# Sequence variants of a minibinder against gluconokinase

The target was a bacterial gluconokinase.

Target sequence: MNIVLMGVCGCGKTTIGEALAKRLGCRFADADGFHPAANVEKMRAGIPLTDEDRWPWLQAIRGALDGWAAAGESSIVACSALKQAYRDVLSPGGDVIFVYLKGSKDLIAERLKSRSGHYMNPNLLQSQIDTLEEPSDALVVDIGAPPEEIVEALLARLPVRTGTAGALAG

Starting binder sequence: NSEAYDRAFQLILKWLAAVRRLAAEARRLGSRGAEERRRRLRALLAEMEREYARYKDAMTRERRMLYEALYVWAEVLLRQ

Predicted structure:
């Protein structure tokens, strides 16, 4: 099973993704780790990525999903996935469950101010909001709720068994 | 450094394309040509191991995870 947590920067993709992966006993990956250096430099400088910048990145993520699926593994990926065209590259056969972490601009901006260690420039928030094409068939969650409540709500709605770490326990 | 980081990315994309091609051939041909396909998979795995040893310290965690996924996928194909 492939899950992509999507939404603008600062919406909690990594926090929720890591917690959900721990509960499901599966792999978590941050899609930003697949960017080429040119993309990382652009994002640090506050320069928006073009679609052409994104295709090699999206292809690398899809490749990881294919490889893990071939190994019989489930995965959770944190990826902004802001346009439908990007989501189509990630889920060409409909094998990805998209989870949309939705929140107001003000809430996300406040959370973004408090974060450190990210190479994303805060000016990118507005660019991502402007780019976002809200999905029509994703699992939508409100990020105003505490992270634990978001994770519990997702566990109740996903077609998975909780606590199946290792998958060998039967 | 930026050069090693980008080269590692280019290698991973190369390997991804190669594994995808071999997977598509295996689906299309089944057992036909399987010994030649196995030779190509063994050569690919050997290249991947050698180059990964050179570049792994210039990779993000996620790129190393992608390498591992591609390696396992190629091994699955090799056993077919």
């Amino acid at each position: 099973m492939n899950i992509v947590l999507m939404g603008v920067c600062g919406c909690g993709k990594t926090t929720i993704g890591e917690a959900l992966a721990k509960r499901l006993g599966c792999r978590f990956a941050d899609a930003d780790g697949f960017h080429p250096a040119a993309n990382v430099e652009k994002m640090r400088a506050g320069i928006p990525l073009t679609d052409e910048d994104r295709w090699p990145w999206l292809q690398a993520i899809r490749g990881a999903l294919d490889g893990w699926a071939a190994a019989g593994e489930s995965s959770i990926v944190a990826c902004s996935a802001l346009k439908q065209a990007y989501r189509d590259v990630l889920s060409p056969g409909g094998d990805v469950i998209f989870v949309y972490l939705k929140g107001s601009k003000d809430l996300i901006a406040e959370r973004l101010k408090s974060r450190s260690g990210h190479y994303m420039n805060p000016n990118l928030l507005q660019s991502q909001i402007d780019t976002l094409e809200e999905p029509s068939d994703a699992l939508v969650v409100d990020i105003g709720a505490p992270p634990e409540e978001i994770v519990e709500a997702l566990l109740a709605r996903l077609p998975v068994r909780t606590g199946t770490a290792g998958a060998l326990a039967g | 450094n930026s050069e090693a980081y980008d080269r590692a990315f280019q290698l991973i994309l190369k390997w991804l394309a190669a594994v995808r091609r071999l997977a598509a051939e295996a689906r299309r041909l089944g057992s036909r040509g399987a010994e030649e396909r196995r030779r190509r998979l063994r050569a690919l795995l050997a290249e991947m191991e050698r180059e990964y040893a050179r570049y792994k310290d210039a990779m993000t965690r996620e790129r190393r995870m992608l390498y591992e996924a591609l390696y396992v996928w190629a091994e699955v194909l090799l056993r077919q």

Every structure described here, like every gain, loss or lack of change in binding, was computed rather than measured.

1. The first round mutated the binder from D to E at position 6, and predicted affinity stayed about the same. In the binder's first helix, D6 had only grazed target A37, whereas the longer glutamate rested against it. The closer contact brought no evident benefit, so the starting design remained the parent sequence.

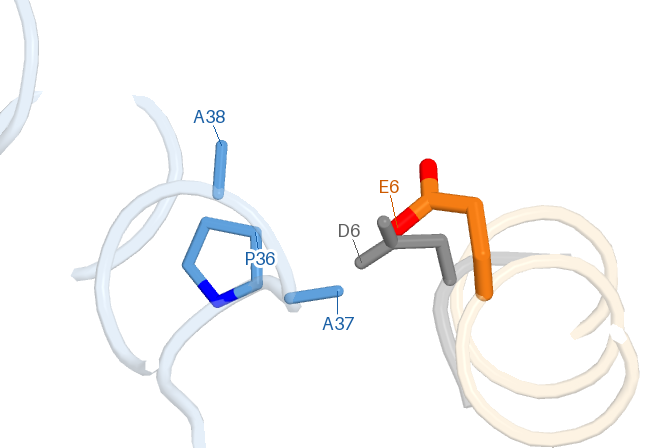
D to E at position 6 near target P36, A37 and A38, with the old side chain in gray, the new one in orange and target residues in blue. Throughout, dashed lines are the polar contacts of just the one model drawn; some don't hold up in repeat predictions, and the text doesn't count them.

2. With L to M at position 13, the binder was predicted to bind more tightly. This first-helix leucine had made only marginal contact with target P56 and A60, while methionine settled against target Q59 and A60. Its longer, unbranched side chain probably reached the target helix more easily while staying nonpolar. The variant became the parent sequence.

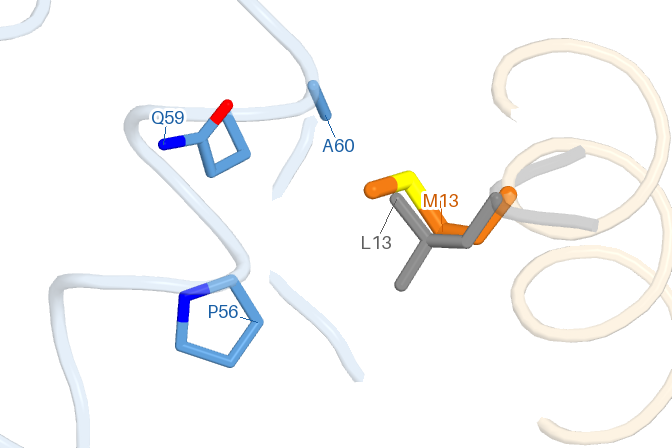
L to M at position 13, with target P56, Q59 and A60.

3. Mutating D to N at position 6 increased predicted affinity, and the mutation was kept. Asparagine, like aspartate, only skimmed target A37, and binder Y5 lost its packing against target P36. The mutation removed a negative charge with little change in size, but the contacts did not explain the gain.

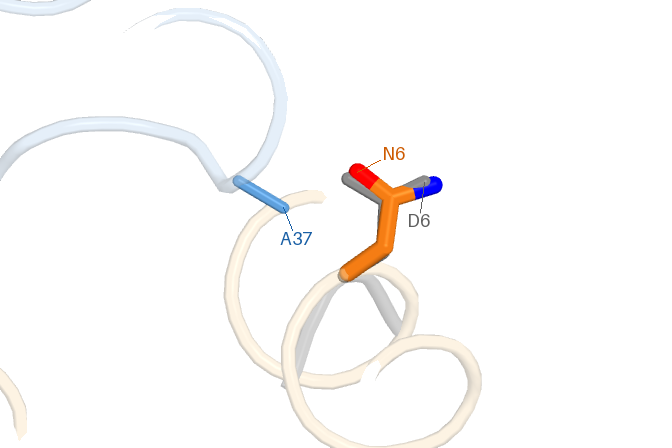
D to N at position 6, beside target A37.

4. The variant with I to L at position 12 ranked higher and became the parent sequence. Neither side chain made lasting contact with the target, so any effect was presumably indirect. Leucine generally suits a helix better than the beta-branched isoleucine does, and it may have steadied the binder's first helix.

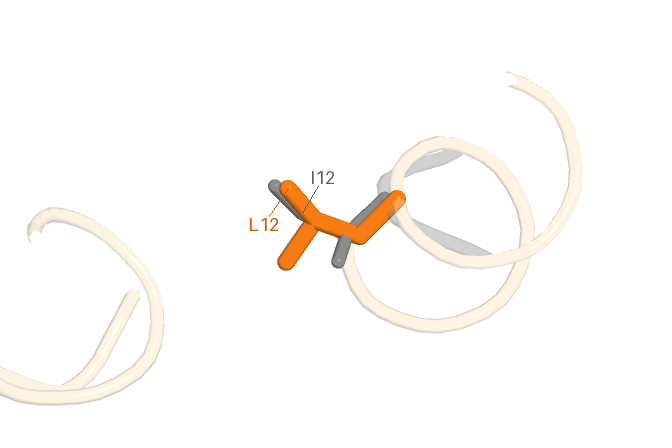
I to L at position 12, with no target residue near enough to be drawn.

5. After M to E at position 65, the binder was predicted to bind far more weakly. From the binder's third helix, methionine had lain against target R27, A29 and W68. Glutamate traded that packing for a salt bridge to R27. Binder M13 also lost contact with target Q59, and binder L66 with target A60 and G63. An exposed charge pair apparently could not make up for the nonpolar contact given up, and M65 stayed.

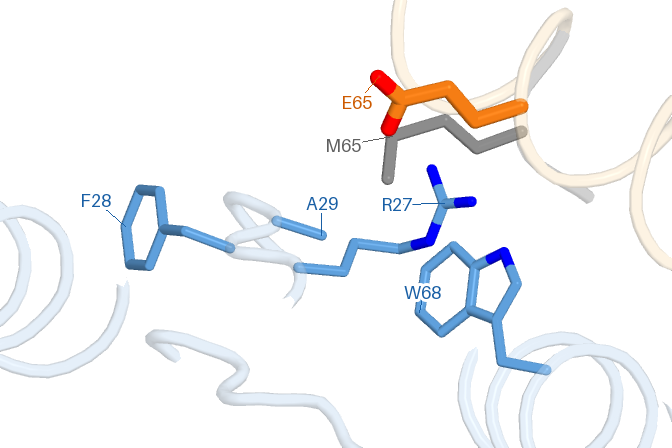
M to E at position 65, with target R27, F28, A29 and W68.

6. Changing L to A at position 16 decreased predicted affinity. The first-helix leucine had covered target G63, which alanine was too short to reach. Because glycine has no side chain, it leaves a shallow patch on a helix that a large partner can fill, and the loss of that fit was the likely cost. Binder R20 also lost its hydrogen bond to target Q59, although binder F9 gained contact with target A60. The parent sequence kept L16.

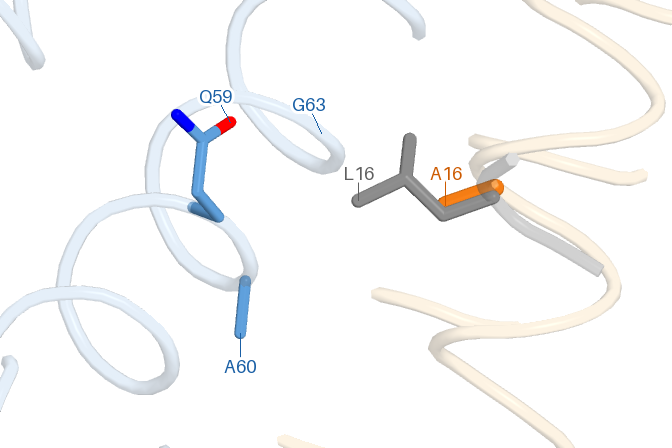
L to A at position 16, opposite target Q59, A60 and G63.

7. With F to R at position 9, the design was expected to be a much weaker binder. The phenyl ring, on the first helix, had leaned on target P36 and P56, and arginine held on to P36 alone. Elsewhere, binder R63 gained contacts with target F34, and the backbone of binder M65 formed a hydrogen bond to target W68. However, binder M13 and R20 let go of target Q59, and M65 of target A29. Aromatic rings sit well against proline, and a flexible, charged side chain was probably a poor substitute. The mutation was dropped.

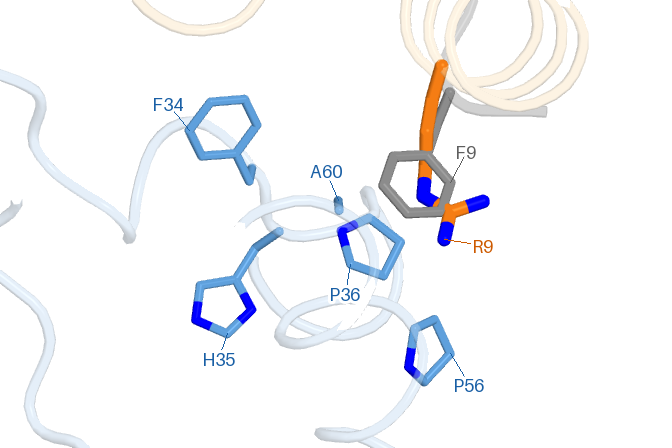
F to R at position 9, among target F34, H35, P36, P56 and A60.

8. The next round made R to T at position 20, and the variant was predicted to bind worse. Arginine had extended from the first helix to form a salt bridge with target D66 and a hydrogen bond with target Q59. Threonine, short and uncharged, made no consistent contact. This suggested that reach, positive charge or both mattered here, and R20 was retained.

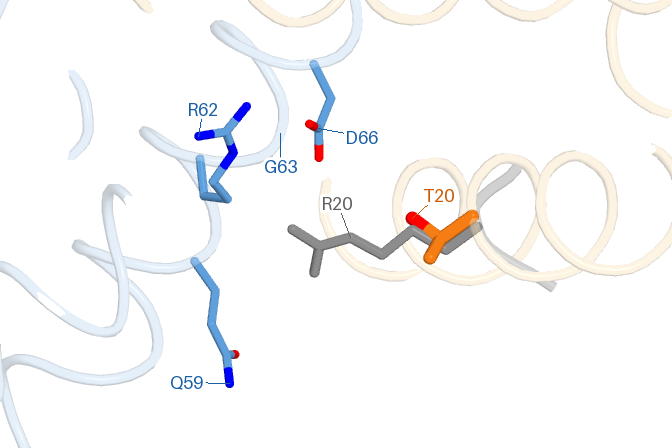
R to T at position 20, with target Q59, R62, G63 and D66.

9. Mutating L to Y at position 66 sharply decreased predicted affinity. The third-helix leucine had nestled among target F34, A60, G63 and A64. Tyrosine kept those partners and added a hydrogen bond to the backbone of A60. Meanwhile, binder F9 gained contact with target A60, and binder M65 lost target A29. These contacts did not account for so large a drop, although the bulky ring or its polar tip may have fitted poorly in a snug, nonpolar site. The parent sequence was unchanged.

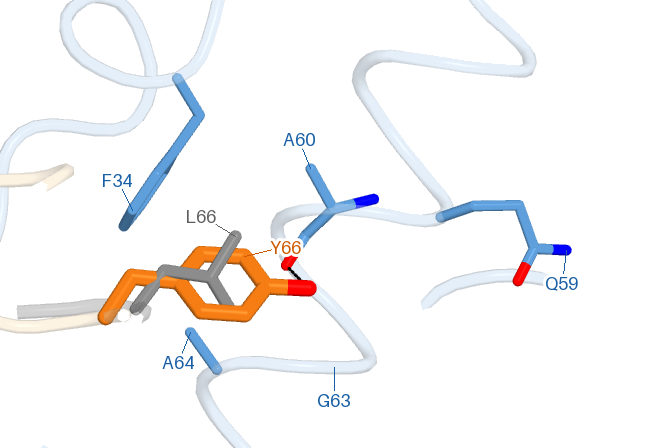
L to Y at position 66, with target F34, Q59, A60, G63 and A64.

10. The variant carrying A to L at position 69 ranked far lower and was set aside. In the third helix, alanine had sat close against target A64, G67 and W68. With leucine, the binder could not be placed reliably on the target, so there were no new contacts to interpret. The likeliest reading was that the helices approached too closely here to admit a side chain that large.

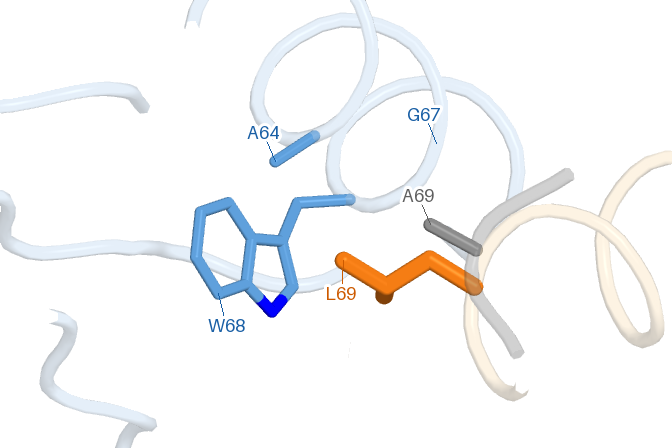
A to L at position 69, facing target A64, G67 and W68.

11. With F to Y at position 9, the binder was predicted to bind more weakly. Tyrosine stayed against target P36 but lost P56, as arginine had. Contacts also disappeared between binder M13 and target Q59, binder T60 and target G33, and binder L66 and target G63. Keeping the ring cost less than introducing arginine, but even an added hydroxyl seemed to disturb the fit. F9 remained.

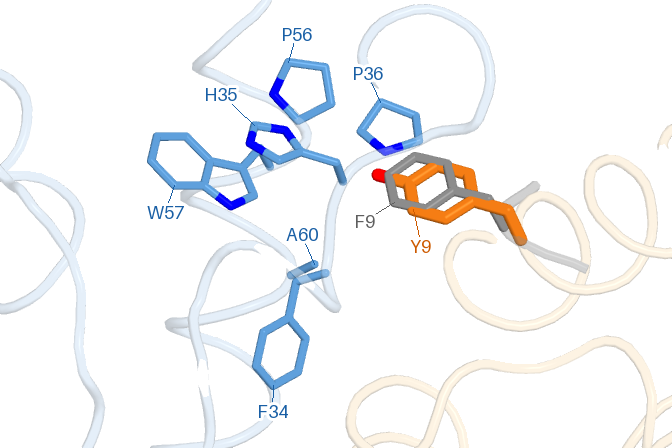
F to Y at position 9, with target residues including P36, P56, W57 and A60.

12. Changing L to N at position 66 gave a design predicted to bind far worse. Where leucine had fitted against target F34, A60, G63 and A64, the asparagine variant yielded no trustworthy bound arrangement. A small amide would offer little to such a nonpolar patch and would be costly to remove from water. Together with the tyrosine result, this pointed to a need for a hydrophobic side chain of moderate size, and L66 stayed.

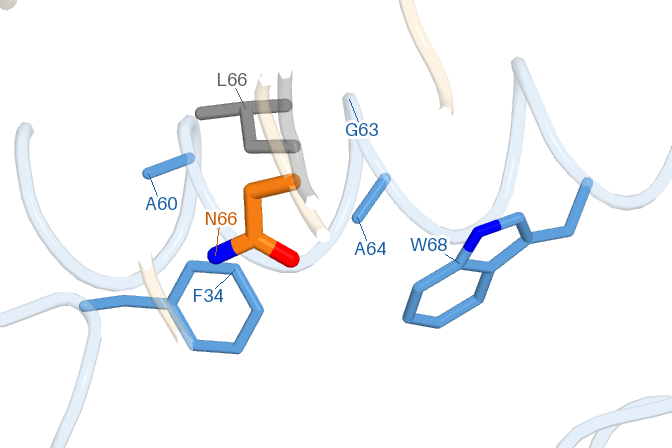
L to N at position 66, overlaid on the parent's bound arrangement, with target F34, A60, G63, A64 and W68.

13. Mutating M to H at position 65 made predicted affinity fall steeply. Histidine preserved the contact with target W68 but not those with R27 and A29, and binder R61 lost its hydrogen bond to the backbone of target F28. Both histidine and glutamate are more polar than methionine, and neither reproduced its packing. A pliable, nonpolar chain therefore seemed better able to span this surface, and the parent sequence kept M65.

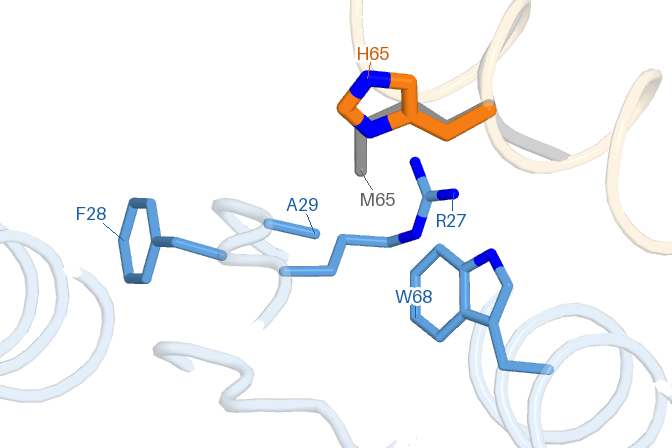
M to H at position 65, beside target R27, F28, A29 and W68.

14. With R to M at position 63, the design was expected to be a stronger binder, and it became the parent sequence. The third-helix arginine had donated a hydrogen bond to the backbone of target H35, whereas methionine merely brushed target G33. Binder F9, however, gained packing against target H35 and A60. The benefit may thus have been indirect, with the removal of arginine allowing the phenyl ring to seat more fully.

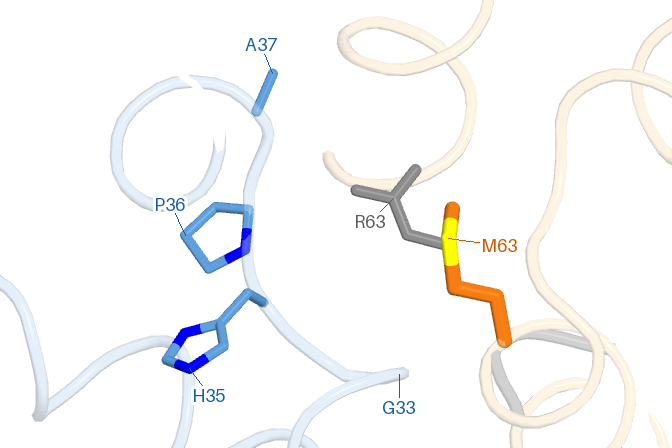
R to M at position 63, near target G33, H35, P36 and A37.

15. The mutation W to Y at position 73 left predicted affinity essentially unchanged. From the third helix, tyrosine lay across target D66, G67 and A70, just as tryptophan had. Either flat aromatic side chain appeared able to cover this stretch of the target helix. With no gain, the parent sequence retained W73.

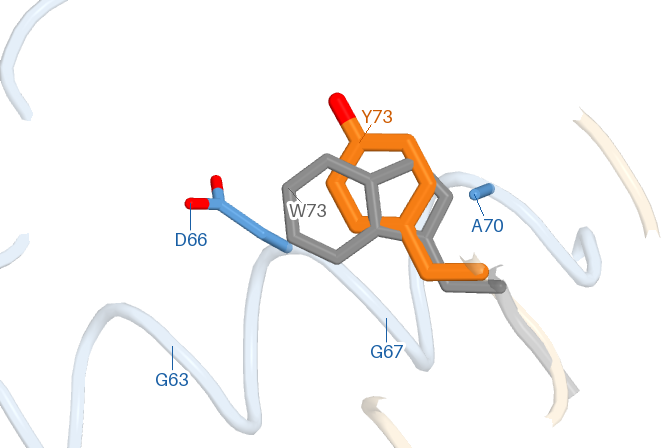
W to Y at position 73, with target G63, D66, G67 and A70.

16. The variant with N to D at position 6 ranked about level with the parent sequence, so N6 stayed. Both residues made only glancing contact with target A37. This mutation reversed that of round 3 without a matching loss. The earlier advantage of asparagine may have depended on the surrounding sequence, which had since changed at positions 12 and 63, or it may have reflected variability in the predictions.

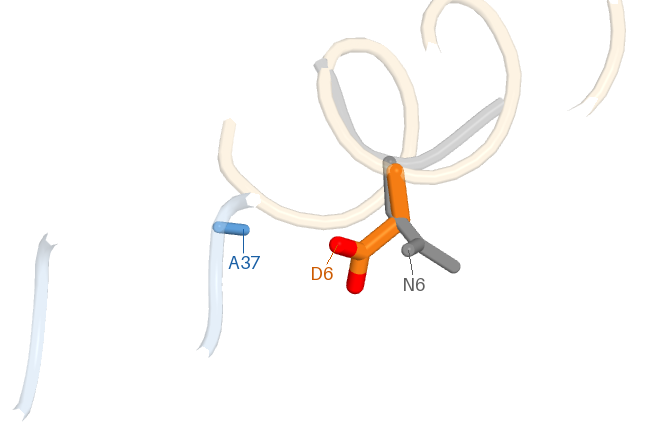
N to D at position 6, beside target A37.

The best design overall came from round 14. It carried D to N at position 6, I to L at position 12, L to M at position 13 and R to M at position 63. It was predicted to bind far more tightly than the starting design, and its interface was modelled with confidence.

Final binder sequence: NSEAYNRAFQLLMKWLAAVRRLAAEARRLGSRGAEERRRRLRALLAEMEREYARYKDAMTREMRMLYEALYVWAEVLLRQ

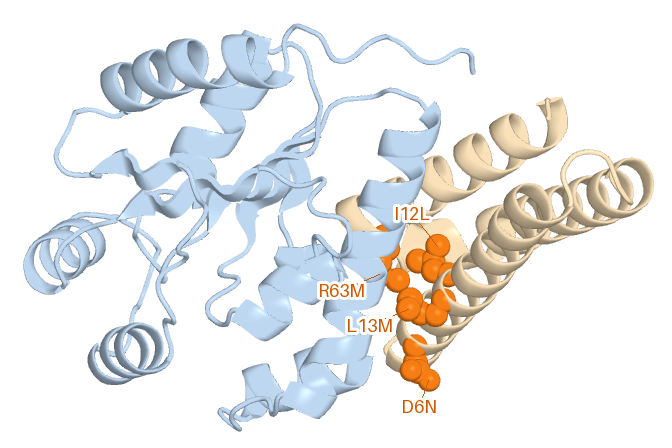
The whole final complex, with the target in pale blue, the binder in pale orange and the side chains that differ from the start as orange spheres.

Against this target, the predictions favored a largely nonpolar face formed by the binder's first and third helices, with each side chain sized to its site. On the first helix, they favored phenylalanine at position 9 against target P36 and P56, methionine at 13 against target Q59 and A60, leucine at 16 over target G63, and arginine at 20 reaching target Q59 and D66. On the third, they favored methionine at 65 across target R27, A29 and W68, leucine at 66 against target A60, G63 and A64, and a small alanine at 69. Position 73 accepted tryptophan or tyrosine. Leucine at 12 and methionine at 63 were preferred despite little or no direct contact, while position 6 showed no consistent preference. Binder Y5, T60, R61 and E62 formed hydrogen bonds to the target backbone in the final model, but their importance was not tested.

The changes to avoid, according to the predictions, were charged or polar replacements at binder positions 9, 65 and 66, extra bulk at 66 and 69, and shorter side chains at 16 and 20. A new salt bridge at 65 or hydrogen bond at 66 was no substitute for a nonpolar side chain that fitted.